# Design review: a minibinder for a DUF695 domain-containing protein

The target was a DUF695 domain-containing protein from Cytophagales.

Target sequence: MKIHALATWVLAGSLLQCTQAPEKEPPGTLPTTQGTFAPYLPSIIKADIDPYRPVKGKSRAEIKDLLKDMFEADQRWRDSLHTRHQPERNAFYQNKMVATDAANRILLDRIIEEFGWPTLSAFGEEGVEAAWYILWHHRDDRTYLTKYLDQLQQAAAQKEIPYNHYLTVKEWVEWKAPQ

Starting binder: MELTPEELYKELKKNPKKMIKFLKKKLKKKYKDPDELVEALLDIIEKVLAPIDKELYEFLKFLASKKKFKNFEEAVDFAFDLLEFVISTLKKFQ

All structures and outcomes described here were computed rather than measured, so they remain plausible but untested predictions.

## Helix 4 at target W172 and W175

The first candidate, E55D, was expected to reduce affinity. In helix 4 of the binder, E55 had lain against target W172 and W175 and formed a salt bridge with K176, despite the like charge of nearby D140. Aspartate kept the bridge but lost both tryptophans, suggesting that glutamate's extra methylene supplied useful packing. The starting sequence remained the working design.

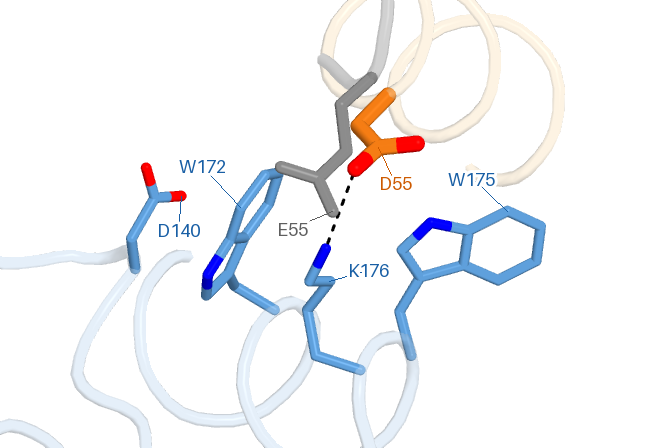
E55D beside target D140, W172, W175 and K176, with the old side chain in gray, the new one in orange and target residues in blue. The close-ups each come from a single predicted structure, whose polar contacts are dashed; the text goes by what most predictions agree on, which may be fewer bonds.

## Helix 5 and the C-terminal tail

With F62Y, T89L and K92H together, the modelled interaction got stronger. Binder Y62 rested on target W175 as phenylalanine had, and L89 grazed target Y133 and W136, where threonine had made no lasting contact. Binder H92 gave up lysine's salt bridge to target E129, but kept Q75 and Y133, reached F71 and formed hydrogen bonds to Q75. Although position 92 changed its contacts most, no single mutation could be credited. All three entered the working design.

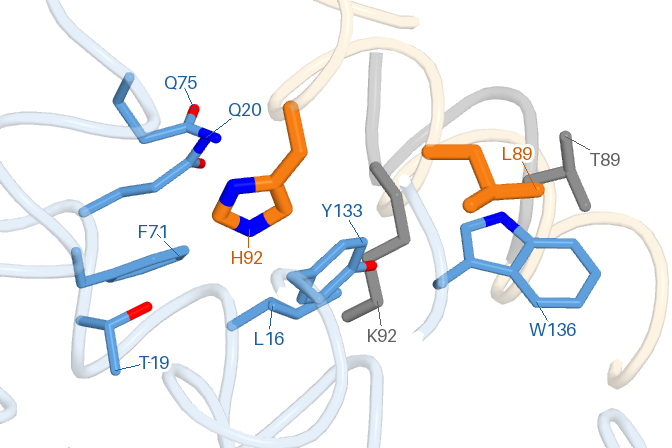
K92H and T89L with nearby target residues, including F71, Q75, Y133 and W136.

Q94L, at the binder's C-terminus, was predicted to be advantageous. A backbone hydrogen bond with target D79 gave way to bonds from the L94 backbone to target W136 and R139. The binder also shifted, bringing its L56 onto target W136 and its S88 backbone to target Y133. The benefit may therefore have come from repositioning more than from leucine's own packing. L94 was kept.

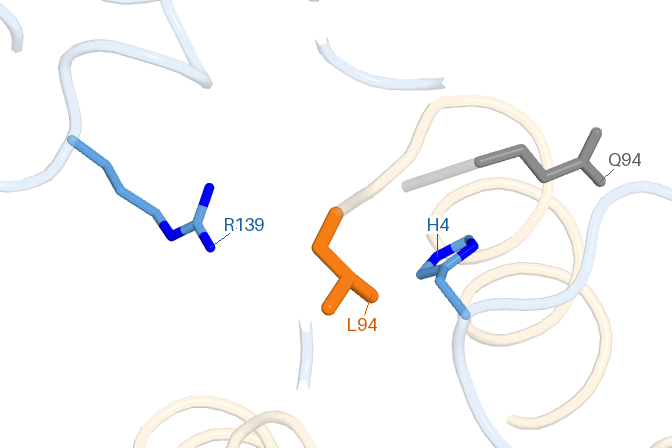
Q94L near target H4 and R139, with the old binder superimposed on the new pose.

The candidate combining K10R, E58Q and F85I ranked lower and was dropped. Binder position 10 had no stable contact in either form, and Q58 still lay on target W175. Binder F85 had packed against target T168, whereas I85 only brushed T168 and N164. The binder also lost backbone hydrogen bonds to target W136 and H137. Removing the ring was a plausible cause, though it was not tested alone.

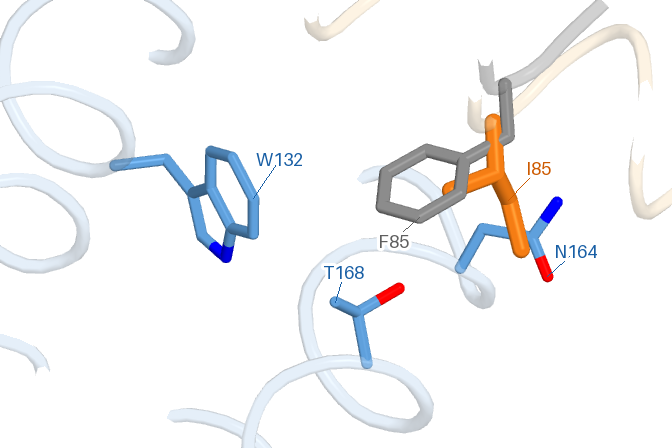
F85I beside target W132, N164 and T168.

F93N was expected to enhance affinity. In the binder's tail, phenylalanine had sat against target Q75, R78, D79 and H82, all polar or charged. Asparagine stayed among them, adding a hydrogen bond to Q75 and another from its backbone to H82, so a small amide probably suited this patch better. Binder L56 also gained target R139 and W172. N93 joined the working design.

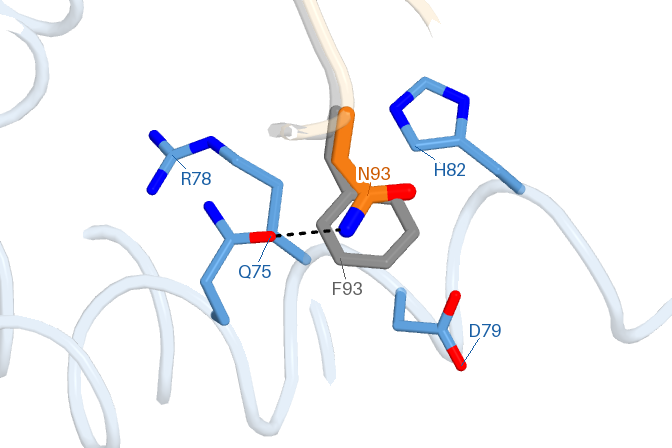
F93N among target Q75, R78, D79 and H82, with the old binder superimposed on the new pose.

## Helices 4 and 5 and the loop between them

E55M, F85Y and H92L together were predicted to be severely damaging and were not kept. Binder M55 held target W175 but lost W172 and the K176 salt bridge. Binder Y85 added a hydrogen bond to target T168 but left W132, while binder L92 lost target F71 and E129. With contacts eroded along both helices, the decline could not be assigned to one mutation.

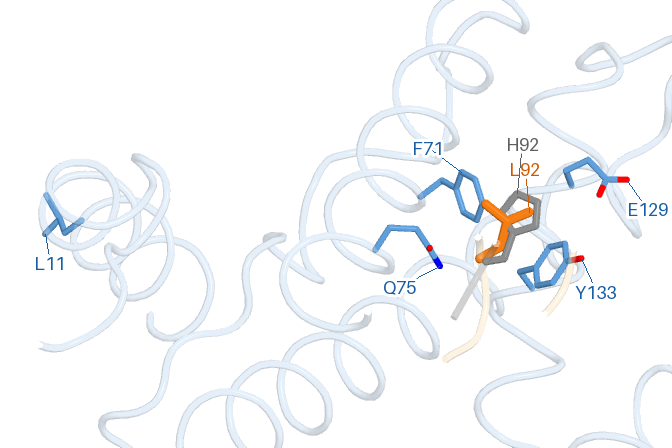
H92L beside target L11, F71, Q75, E129 and Y133.

K67E left the modelled interaction essentially unchanged. This binder loop residue had no regular partner as lysine and only skimmed target K2 as glutamate, apparently too lightly for the opposite charges to matter. The working design retained K67.

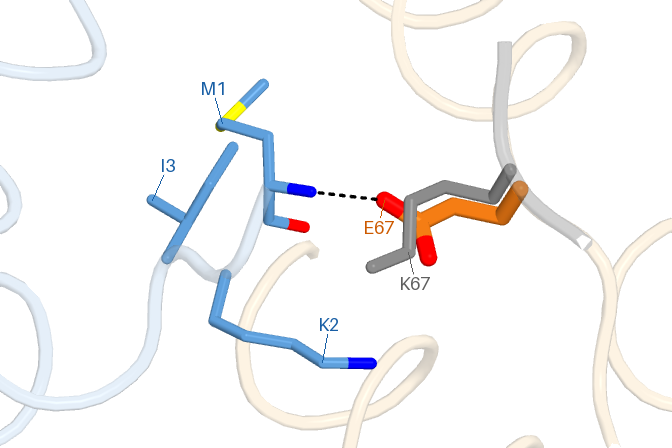
K67E near target M1, K2 and I3.

With F59W, the modelled interaction got weaker. Binder F59 had nestled among target T168, E171, W172 and W175. Tryptophan reached W136 but left T168, and the shifted binder lost the salt bridge from its K66 to target E174. The larger ring may have unseated helix 4, a cost that new contacts with target D79 and H82 did not offset. F59 stayed.

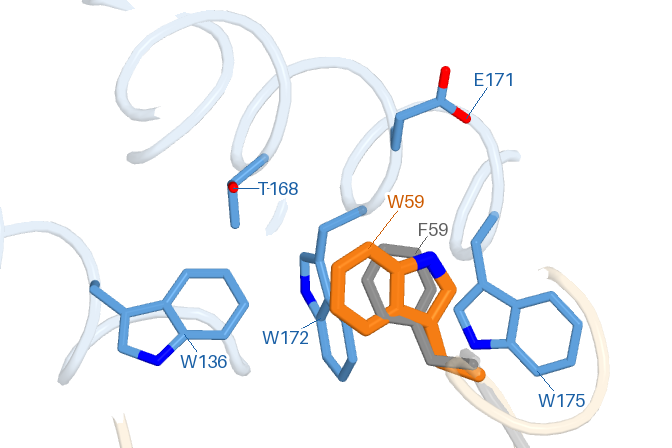
F59W among target W136, T168, E171, W172 and W175.

K91I was predicted to be tolerated, without a gain, and was not adopted. The binder's lysine had leaned on target L11 and hydrogen-bonded to its backbone, whereas isoleucine made only glancing contact with target Q75. The link to that target loop therefore seemed dispensable.

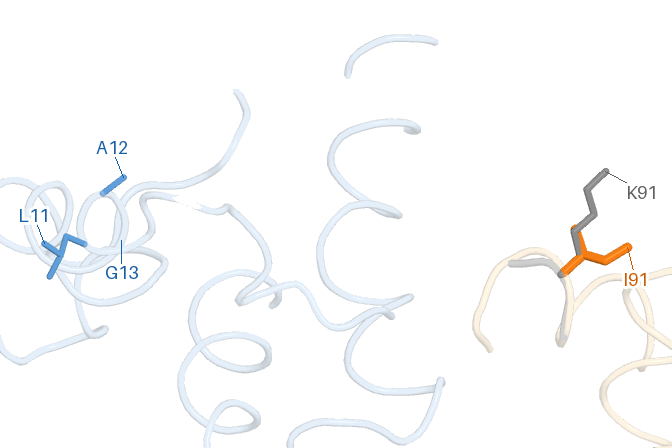
K91I beside target L11, A12 and G13.

N71S ranked about level with the working design, which stayed as it was. Neither side chain at this binder loop position engaged the target consistently, in keeping with the neutral result.

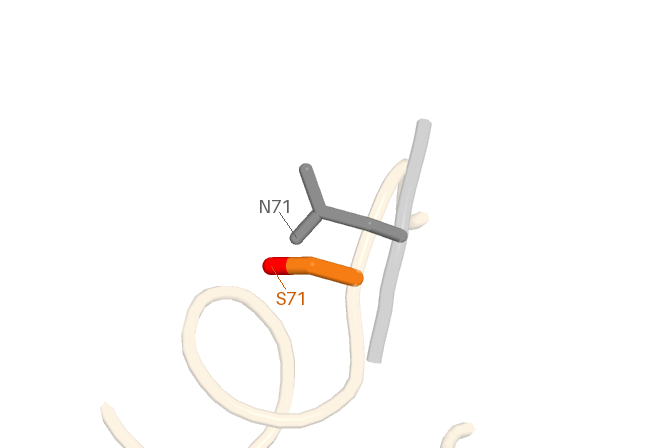
N71S, with no target residue close enough to be drawn.

## The tail and the contacts near the target's N-terminus

N93W was expected to reduce affinity. Tryptophan covered target R78, D79, H82 and T83 but gave up asparagine's hydrogen bonds to Q75 and H82. Both aromatic residues tried here had now ranked below asparagine, supporting the inference that this patch rewarded hydrogen bonding over bulk. The binder kept N93.

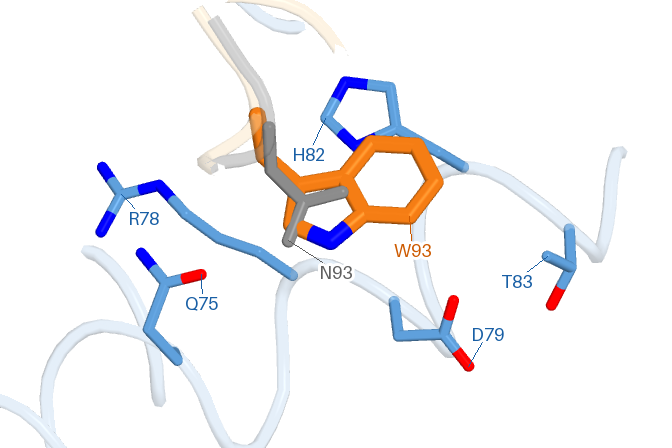
N93W among target Q75, R78, D79, H82 and T83.

The combination of L63T, K67Y and E84L was predicted to be damaging and was set aside. Binder L63 had packed against target I3 and E171, but the shorter threonine only just reached E171. Binder positions 67 and 84 had no persistent contacts before or after, making the lost leucine packing the likeliest explanation, though an unproven one.

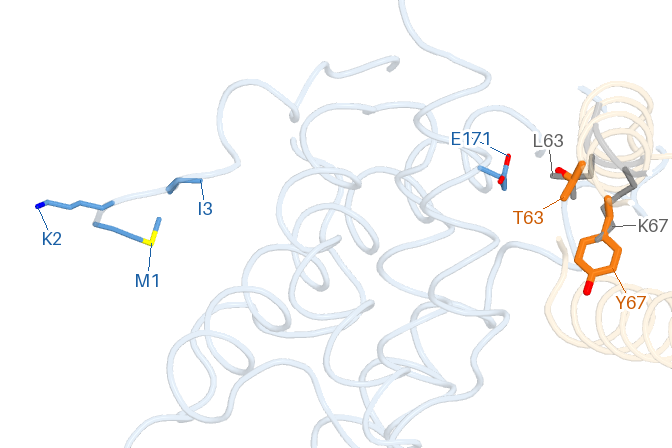
K67Y and L63T near target M1, K2, I3 and E171.

## Helix 5 and the surface around target Y133 and W136

H92Y made little difference to predicted affinity, so histidine stayed. Tyrosine preserved the packing on target F71 and Y133 and the backbone hydrogen bond to Q75, but lost E129. Either ring seemed adequate, and the hydrogen bond to target E129 appeared optional.

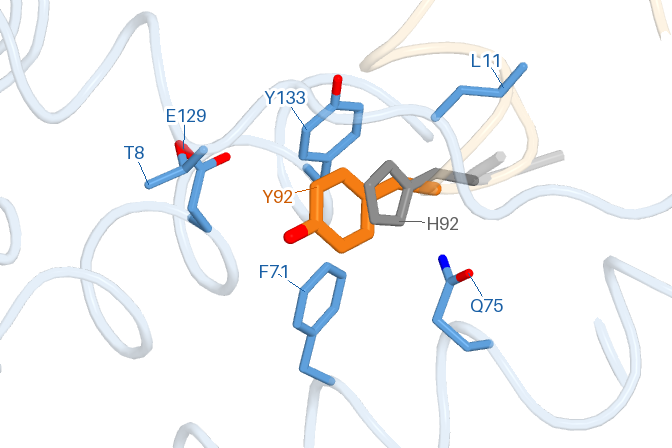
H92Y beside target T8, L11, F71, Q75, E129 and Y133.

The E84V candidate ranked about the same as the working design and did not replace it. Glutamate had no steady partner, and valine only brushed target I3 and A7, probably burying too little surface to help.

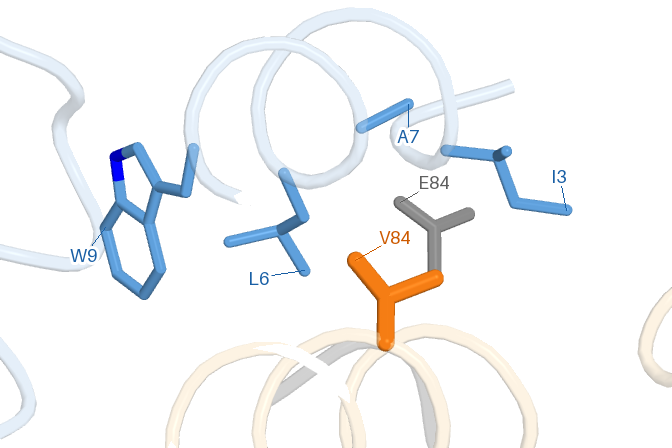
E84V near target I3, L6, A7 and W9.

S88Y was predicted to be tolerated but no better, and was left out. Serine had hydrogen-bonded to target Y133 through both side chain and backbone. Tyrosine kept the backbone bond, lay against target G13, E129 and Y133, and hydrogen-bonded to E129 and H165. Losses elsewhere may have cancelled these gains, as binder L56 left target R139 and W172, and binder F85 left target W132.

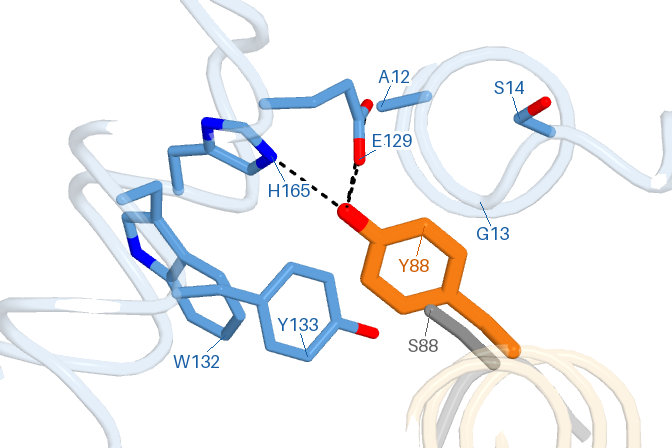
S88Y with nearby target residues, including G13, E129, W132, Y133 and H165.

When L56W, S88M and L94Y were combined, the modelled interaction got far weaker. Binder W56 kept target W136 and R139 but lost W172, and binder M88 lacked serine's side-chain hydrogen bond to target Y133. Binder Y94 gained a hydrogen bond to target H82 but lost its backbone bond to W136. Binder F59, F85 and L89 each lost a packing partner too, although L89 found another. Three larger side chains may have disturbed the fit, but their effects could not be separated. None was kept.

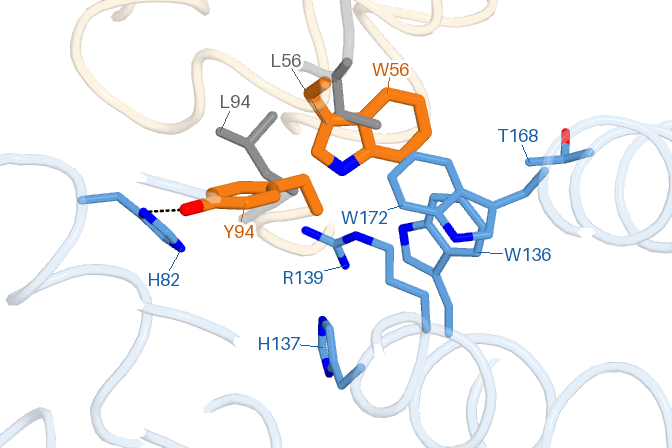
L94Y and L56W among target H82, W136, H137, R139, T168 and W172.

## The interface as a whole

The best design carried F62Y, T89L, K92H, F93N and Q94L. It ranked far higher than the starting binder, and its interface was predicted with confidence.

Final binder: MELTPEELYKELKKNPKKMIKFLKKKLKKKYKDPDELVEALLDIIEKVLAPIDKELYEFLKYLASKKKFKNFEEAVDFAFDLLEFVISLLKHNL

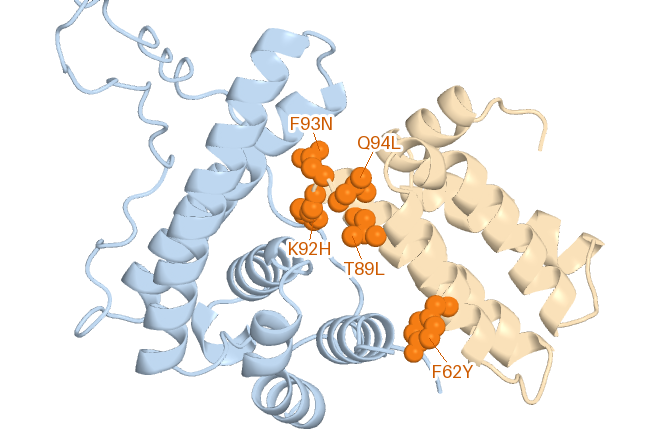
The final complex, with the target in pale blue, the binder in pale orange and side chains that differ from the start as orange spheres.

On binder helix 4, the predictions favored close packing around target W172 and W175, flanked by salt bridges from binder D53, E55 and K66. Single mutations supported glutamate over aspartate at 55 and phenylalanine over tryptophan at 59. Support for leucine at 56 and 63 came only from combined changes.

On helix 5 and the tail, they favored a ring at binder position 92 against target F71 and Y133, a small hydrogen-bonding residue at 93, and leucine over glutamine at 94. Binder F85 and L89 supplied hydrophobic packing on target W132 and W136, although neither was tested alone.

The predictions argued against aromatics at binder position 93, shortening 55, enlarging 59, and enlarging 56, 88 and 94 together. Single changes at 67, 71, 84, 88 and 91 brought no expected gain in affinity, even when they added contacts.